The target is a gp436 family protein from Betaproteobacteria.

Target sequence: MSYATQQDMVSRFGNREMVALTDRDNTGVIDASVLSGGLTAADNEINVYLAGRYDLPLASTPTIVRDFACDIARYRLCSSEVTETKEIRDRYKDAVAFFTKVSRGEISLGLNALQQPIVATAGGVKSISSPGVFTDEALDGY

Starting minibinder sequence: SRIREAARRIADEFLRRHGPSEQMAAAIYQLIENDGPRDSIEVIARLFRARNDEELARELERLLQ

The predicted pose of the binder on its target:
């Protein structure tokens, strides 16, 4: 369902920052509806990267995926009402770099008991045949 | 909206070219329909580039001009 929760956001960034990012009506508390919107935006973004390599929803959410989901959610919460800092943007860029590599099969999420990394890939796989159009011979023969 | 319709048509061409799973198609469409047009285009263009389709990525980004 969701890769991260409100508690995950509070644990990672602190209550004060979550109030600052979500409390558009100056109530002094986290606006759960605004925060949920940021978390949903992160979920939708991550699913685009994962859908080509993993059955969704994931059987379990690796800690690194949860943590990057928090970073994406924080970035998306900054859109119109709160200006992102360089740190928020840099963490977002790191999350994007990670998920891009996952989408290419360059990083495995560690859920491989039932899902083979496509990278496996290089050795052989869907090259045409095999695998690899960039096969072992090409690499070793340099 | 007109931007969302255009983005969907470009995504349809990507899906036709690359034959992806129904799950990937659903994820792309869900992003287009539920997120802001700029945010969704940004993410989907990155996906297209990750799959080496620079042409469709640029076409998608042109919608924001």
């Amino acid at each position: 369902m969701s890769y991260a929760t409100q508690q995950d956001m509070v644990s990672r960034f602190g209550n004060r920052e979550m109030v600052a990012l979500t409390d558009r009506d100056n109530t002094g508390v986290i606006d759960a509806s605004v925060l949920s919107g940021g978390l949903t935006a992160a979920d939708n973004e991550i699913n685009v990267y994962l859908a080509g390599r993993y059955d969704l929803p994931l059987a379990s959410t690796p800690t690194i995926v949860r943590d990057f989901a928090c970073d994406i959610a924080r970035y998306r919460l900054c859109s119109s009402e709160v200006t992102e800092t360089k740190e928020i943007r840099d963490r977002y860029k790191d999350a994007v770099a990670f998920f891009t590599k996952v989408s290419r099969g360059e990083i495995s999420l560690g859920l491989n008991a039932l899902q083979q990394p496509i990278v496996a890939t290089a050795g052989g796989v869907k090259s045409i045949s095999s695998p690899g159009v960039f096969t072992d011979e090409a690499l070793d023969g340099y | 909206s007109r931007i969302r319709e255009a983005a969907r048509r470009i995504a349809d061409e990507f899906l036709r070219r690359h034959g992806p799973s129904e799950q990937m198609a659903a994820a792309i469409y869900q992003l287009i329909e539920n997120d802001g047009p700029r945010d969704s285009i940004e993410v989907i263009a990155r996906l297209f580039r990750a799959r080496n389709d620079e042409e469709l990525a640029r076409e998608l980004e042109r919608l924001l001009q």

All structures and binding effects described here were computed, and none was measured.

## Candidate 1: positions 27, 28, 34 and 50

In the computational screen, Ala27→Arg/Ile28→Leu/Asn34→Tyr/Ala50→Arg was predicted to weaken binding greatly, and no reliable complex emerged. Ala27, in the binder's second helix, had rested against target Asn47 and Val48, while the other three residues only grazed the target. A long, charged arginine may not have fitted where a methyl group sat, but the four substitutions could not be judged separately. The starting sequence remained the working design.

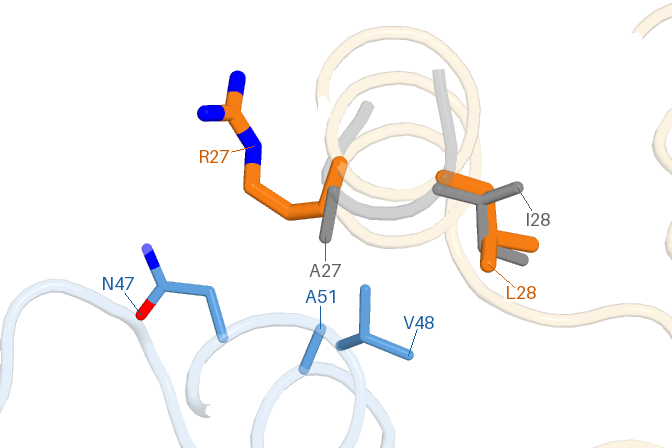
Ala27→Arg and Ile28→Leu overlaid on the earlier pose, with old side chains gray, new ones orange, and target Asn47, Val48 and Ala51 blue. Throughout, dashed lines are the polar contacts of just the one model drawn; only those that persist from model to model count as bonds in the text.

## Candidate 2: position 47

With Leu47→Glu, recognition of the target was expected to deteriorate sharply. Leu47, in the binder's third helix, had packed against target Val48. A carboxylate pressed against a valine gives up water without gaining a polar partner, a plausible reason why the variant could not be placed with confidence. Leucine stayed.

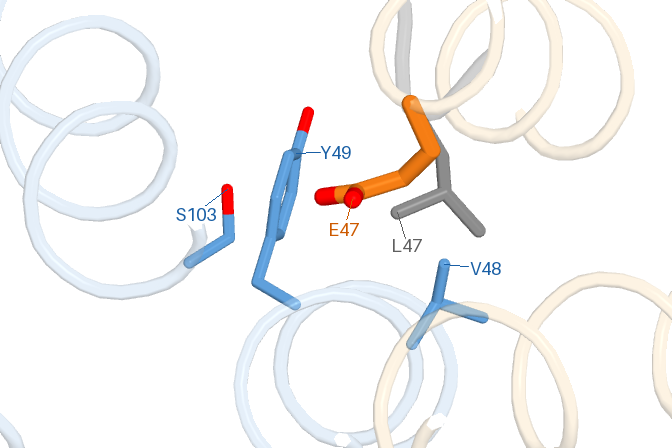
Leu47→Glu overlaid on the earlier pose, near target Val48, Tyr49 and Ser103.

## Candidate 3: position 27

The predicted verdict on Ala27→Leu was much worse binding, with no dependable pose. Leucine is nonpolar like alanine, so size was the likelier problem: the space beside target Asn47 and Val48 appeared to admit little more than a methyl group. Where helices approach closely, extra bulk can push them apart. Alanine was retained.

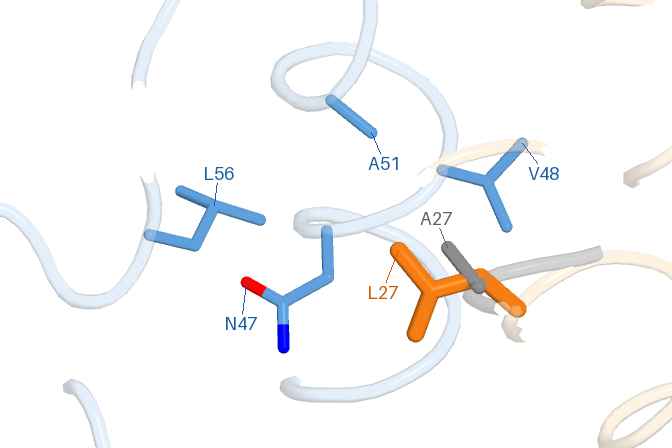
Ala27→Leu with target Asn47, Val48, Ala51 and Leu56.

## Candidate 4: positions 27, 34, 42 and 51

Predicted binding by the Ala27→Gly/Asn34→Asp/Glu42→Leu/Arg51→Ser variant trailed far behind that of the working design, and its placement was uncertain. Glycine removed the methyl group that had met target Asn47 and Val48, and it also tends to destabilize helices. Binder Asn34, Glu42 and Arg51 had only brushed target Asn44, Arg76 and Gly52, respectively. Any of the four could have contributed, and none was kept.

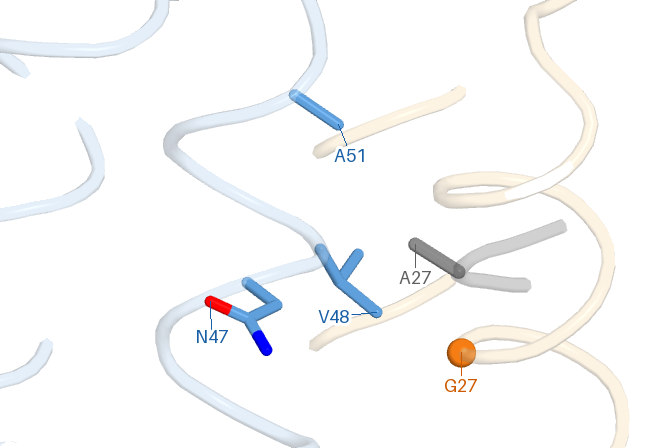
Ala27→Gly with target Asn47, Val48 and Ala51.

## Candidate 5: positions 21, 46, 47 and 50

Ser21→Asp/Arg46→Met/Leu47→Ala/Ala50→Gly was predicted to weaken binding severely, leaving no trustworthy complex. Binder Arg46 had formed a salt bridge with target Glu45, hydrogen-bonded to Tyr92 and packed on Val96, although it lay near the like-charged Arg76. Methionine could preserve some packing but not that polar network. Alanine at binder position 47 also offered target Val48 less surface, whereas positions 21 and 50 had been marginal contacts. The combined losses may explain the result, and the set was dropped.

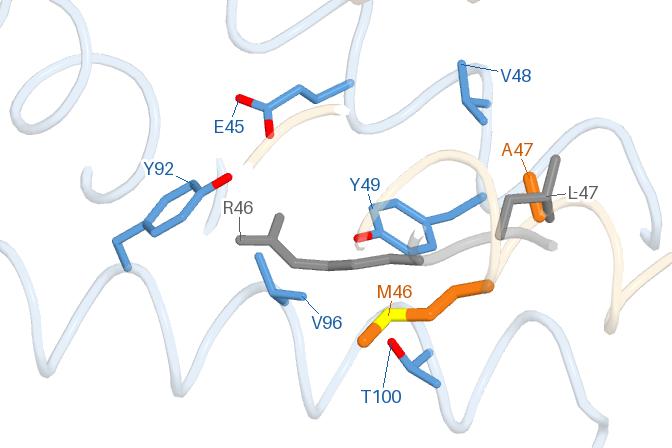
Arg46→Met and Leu47→Ala with target Glu45, Val48, Tyr49, Tyr92 and Val96.

## Candidate 6: position 43

After Val43→Tyr, modelled recognition of the target deteriorated badly. Val43, in the binder's third helix, had nestled against target Glu45 and Tyr49. No convincing pose was found with tyrosine, suggesting that a space suited to a compact, branched side chain could not take an aromatic ring. Valine remained.

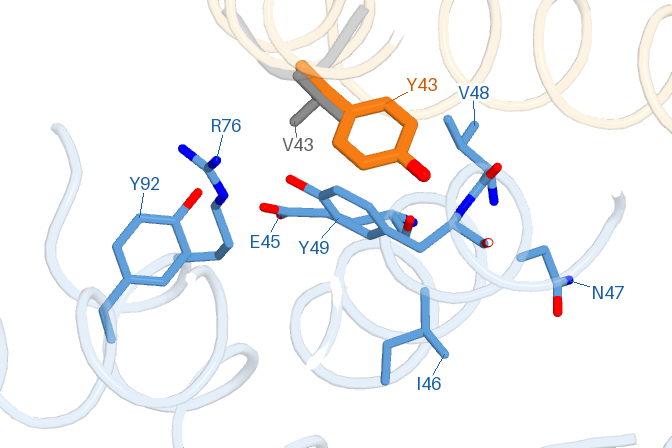
Val43→Tyr overlaid on the earlier pose, near target Glu45, Val48, Tyr49, Arg76 and Tyr92.

## Candidate 7: position 51

For Arg51→Ser, the computed verdict was much worse binding, again without a reliable pose. Arg51, in the binder's third helix, had made only glancing contact with target Gly52, which did not explain so large an effect. Serine's weaker preference for helices was one possibility. The substitution was discarded, but it showed that candidate 4's result need not have come from its glycine.

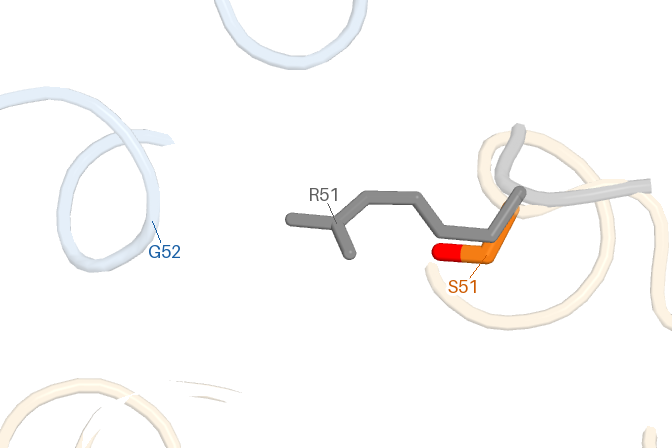
Arg51→Ser with target Gly52.

## Candidate 8: positions 27, 28, 30 and 50

The Ala27→Ile/Ile28→Arg/Gln30→Asn/Ala50→Val variant fell far short of the working design in predicted binding and could not be positioned reliably. Isoleucine added bulk at binder position 27, as leucine had. Binder Gln30 had packed against and hydrogen-bonded to target Asn44, which the shorter asparagine might not reach. With the peripheral positions 28 and 50 also changed, no single cause could be assigned, and the working design stood.

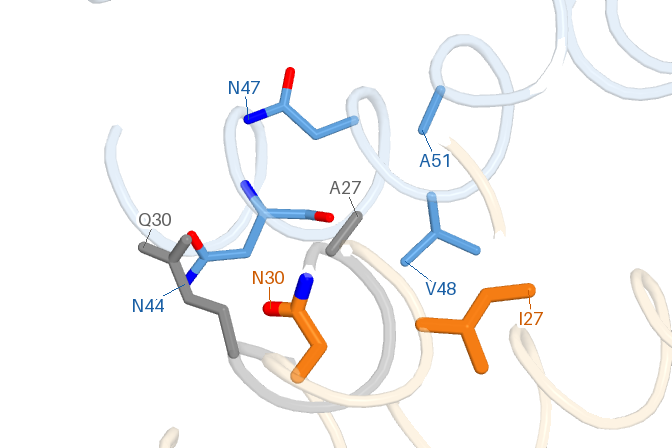
Ala27→Ile and Gln30→Asn overlaid on the earlier pose, near target Asn44, Asn47, Val48 and Ala51.

## Candidate 9: position 29

The screen predicted that Tyr29→Phe would strengthen binding. Neither residue, in the binder's second helix, made a lasting contact with the target, so the interface offered no direct explanation. Removing the hydroxyl may have affected the binder's own packing. This candidate became the working design.

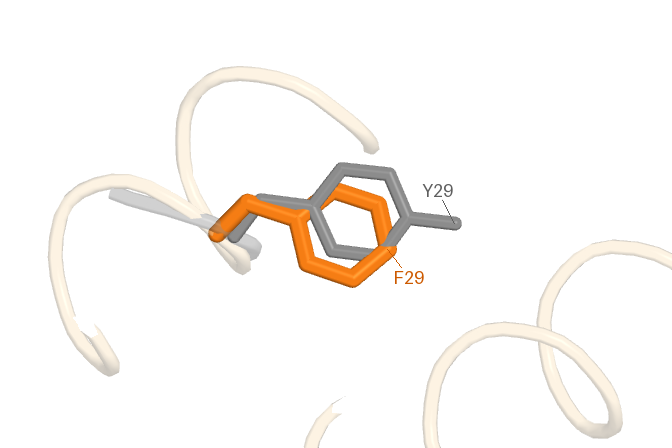
Tyr29→Phe, with no target residue close enough to be drawn.

## Candidate 10: position 47

With Leu47→Tyr, recognition was expected to deteriorate steeply, and no credible complex was obtained. Tyrosine has ample nonpolar surface, but its rigid ring and hydroxyl differ from the leucine that had fitted against target Val48. Together with the glutamate result, this suggested that the site needed both aliphatic character and moderate size. Leucine was kept.

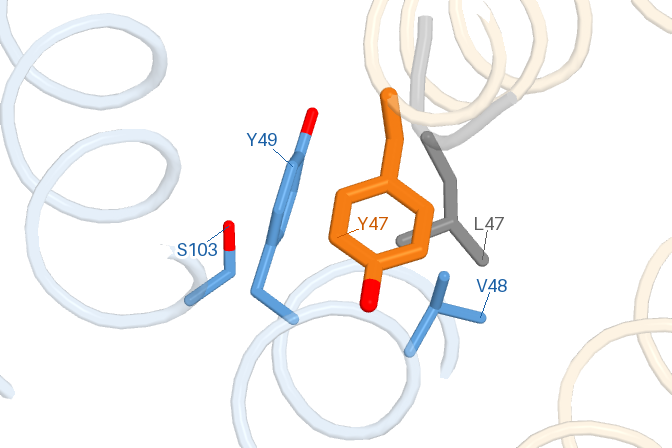
Leu47→Tyr overlaid on the earlier pose, near target Val48, Tyr49 and Ser103.

## Candidate 11: position 35

The predicted verdict on Asp35→Glu was much improved binding. This residue lay in the loop between the binder's second and third helices. Aspartate had hydrogen-bonded to target Asn44 in the starting model, but in the working design it only skimmed Ala41 and Asn44. Glutamate packed on Ala41 and formed the hydrogen bond to Asn44. Since the charge was unchanged, the gain probably came from the reach of an extra methylene group. Glu35 joined Phe29 in the working design.

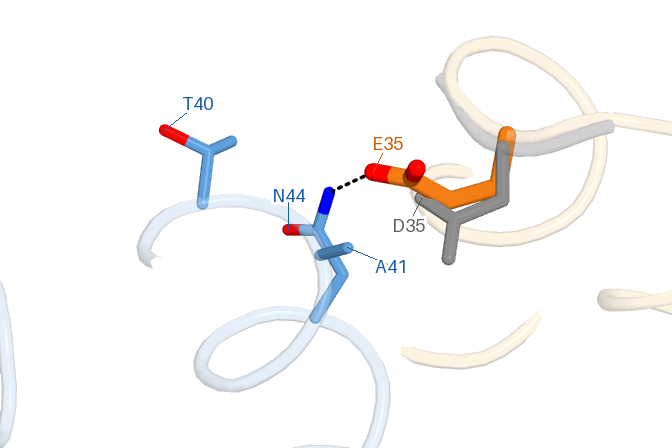
Asp35→Glu with target Thr40, Ala41 and Asn44.

## Candidate 12: position 47

Tried now alongside Glu35, the Leu47→Tyr variant trailed the working design by a wide margin in predicted binding. Once more, exchanging the leucine that packed on target Val48 left no dependable pose. The better loop contact evidently could not offset the presumed misfit, and leucine stayed.

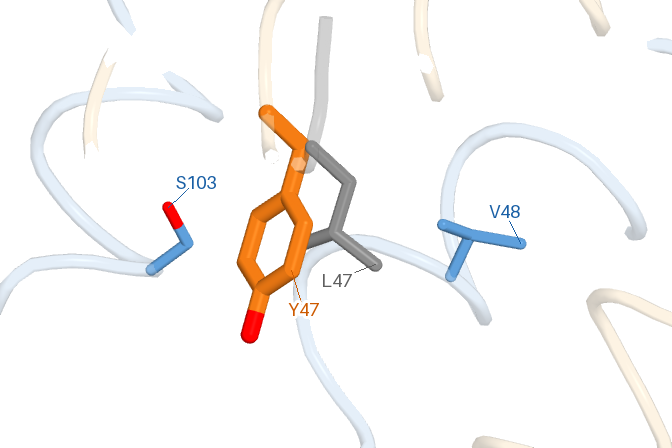
Leu47→Tyr overlaid on the earlier pose, near target Val48 and Ser103.

## Candidate 13: position 39

Asp39→Glu was predicted to leave binding essentially unchanged. Asp39, early in the binder's third helix, had packed on target Arg76 and formed a salt bridge with it. Glutamate kept the packing but lost the bridge, suggesting that this ion pair contributed only modestly. The lengthening that had helped at position 35 brought nothing here, and aspartate was retained.

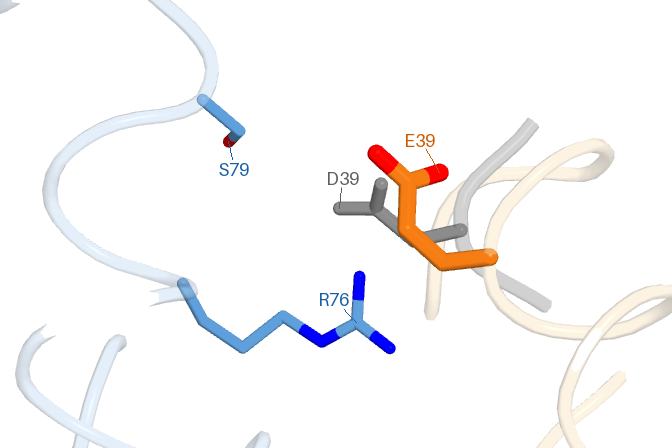
Asp39→Glu with target Arg76 and Ser79.

## Candidate 14: position 42

With Glu42→Asp, modelled recognition deteriorated. Glu42, in the binder's third helix, had scarcely reached target Arg76, whereas aspartate formed a salt bridge with it. Elsewhere, however, binder Gln30 lost its hydrogen bond to target Asn44. The new pairing may have shifted the binder, or aspartate may have suited the helix less well. A new salt bridge did not guarantee a better interface, and Glu42 stayed.

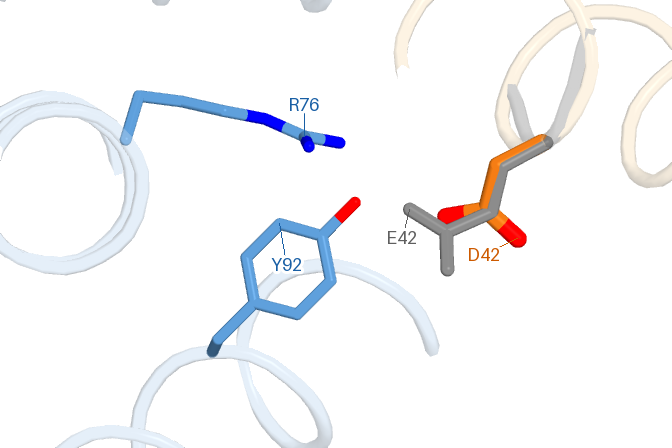
Glu42→Asp with target Arg76 and Tyr92, the old binder overlaid on the new pose.

## Candidate 15: positions 20, 24, 26 and 51

For Pro20→Ala/Met24→Leu/Ala26→Arg/Arg51→Gln, the computed verdict was improved binding. Binder positions 20 and 26 had no persistent target contact before or after. Leu24 packed on target Ala51, which methionine had only grazed in the working design. Gln51 hydrogen-bonded to the backbone of target Ser103, where arginine had made only a passing contact. Unlike serine, glutamine retains length and suits a helix, which may explain why it was tolerated.

Binder Ala50 also came to pack on target Arg104, and binder Arg46 no longer lay close to the like charge of target Arg76. No substitution could be credited individually, and all four entered the working design.

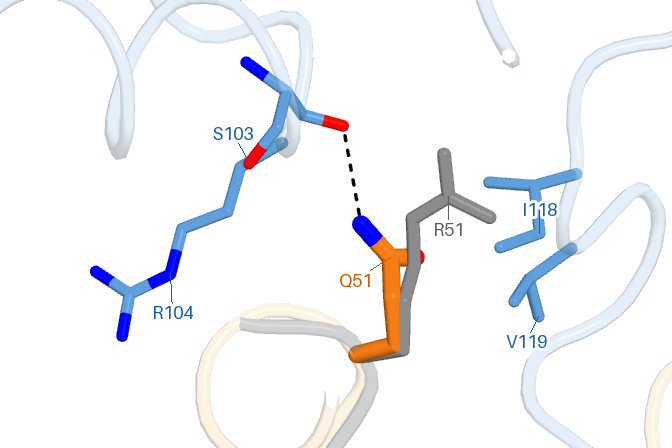
Arg51→Gln with target Ser103, Arg104, Ile118 and Val119, the old binder overlaid on the new pose.

## Candidate 16: positions 20, 23, 24 and 27

Predicted binding by the Ala20→Arg/Gln23→His/Leu24→Ala/Ala27→Gly variant lagged far behind that of the working design, with no reliable pose. Binder Gln23 had hydrogen-bonded to the backbones of target Ala51, Tyr54 and Leu56 while packing on Ala51, Asp55 and Leu56. A histidine ring would be unlikely to reproduce the geometry of that flexible amide. Trimming binder Leu24 and Ala27 also removed surface facing target Ala51, Asn47 and Val48, while position 20 had made no steady contact. These effects could not be separated, and the set was dropped.

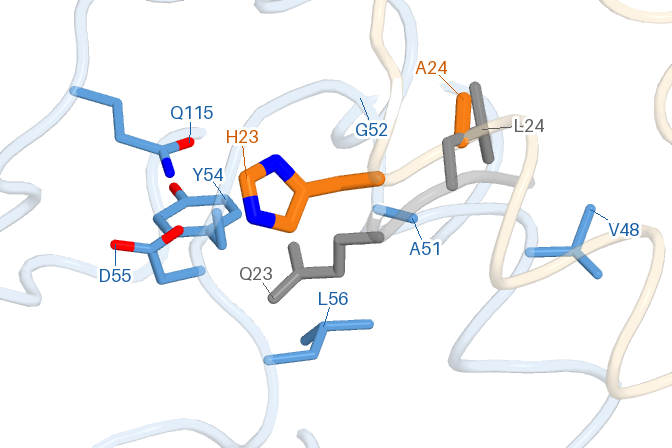
Gln23→His and Leu24→Ala with target Val48, Ala51, Tyr54, Asp55 and Leu56.

## What the target wants from a binder

The best design was candidate 15, which carried Pro20→Ala/Met24→Leu/Ala26→Arg/Tyr29→Phe/Asp35→Glu/Arg51→Gln. It was predicted to bind far better than the starting design, with a confidently modelled interface.

Final sequence: SRIREAARRIADEFLRRHGASEQLARAIFQLIENEGPRDSIEVIARLFRAQNDEELARELERLLQ

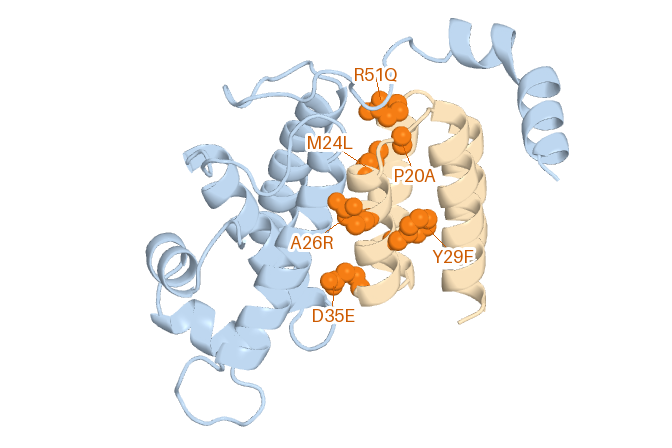
The whole final complex, with the target pale blue, the binder pale orange, and side chains that differ from the start as orange spheres.

The predictions favored closely fitted aliphatic side chains around target Val48: binder Ala27, Leu31, Val43 and Leu47, with Leu24 beside them on target Ala51. Single substitutions supported keeping position 27 small, 43 compact and 47 a leucine. Leu31 was never varied.

Around this core, the models favored polar groups with the right reach. Binder Gln23 engaged the target backbone at Ala51, Tyr54 and Leu56, and binder Arg46 paired with target Glu45 while hydrogen-bonding to Tyr49 and Tyr92. Glu35, reaching target Ala41 and Asn44, gave the largest isolated gain. At the edge, binder Gln51 met the backbone of target Ser103, and Ala50 lay against target Arg104. Support for Gln23, Leu24, Arg46, Ala50 and Gln51 came only from contacts and grouped substitutions. Phe29 helped without steady contact, and either acidic residue served at position 39, opposite target Arg76.

The predictions argued against extra bulk at binder positions 27 and 43, a carboxylate or aromatic ring at 47, serine at 51, and aspartate at 42, even though it added a salt bridge.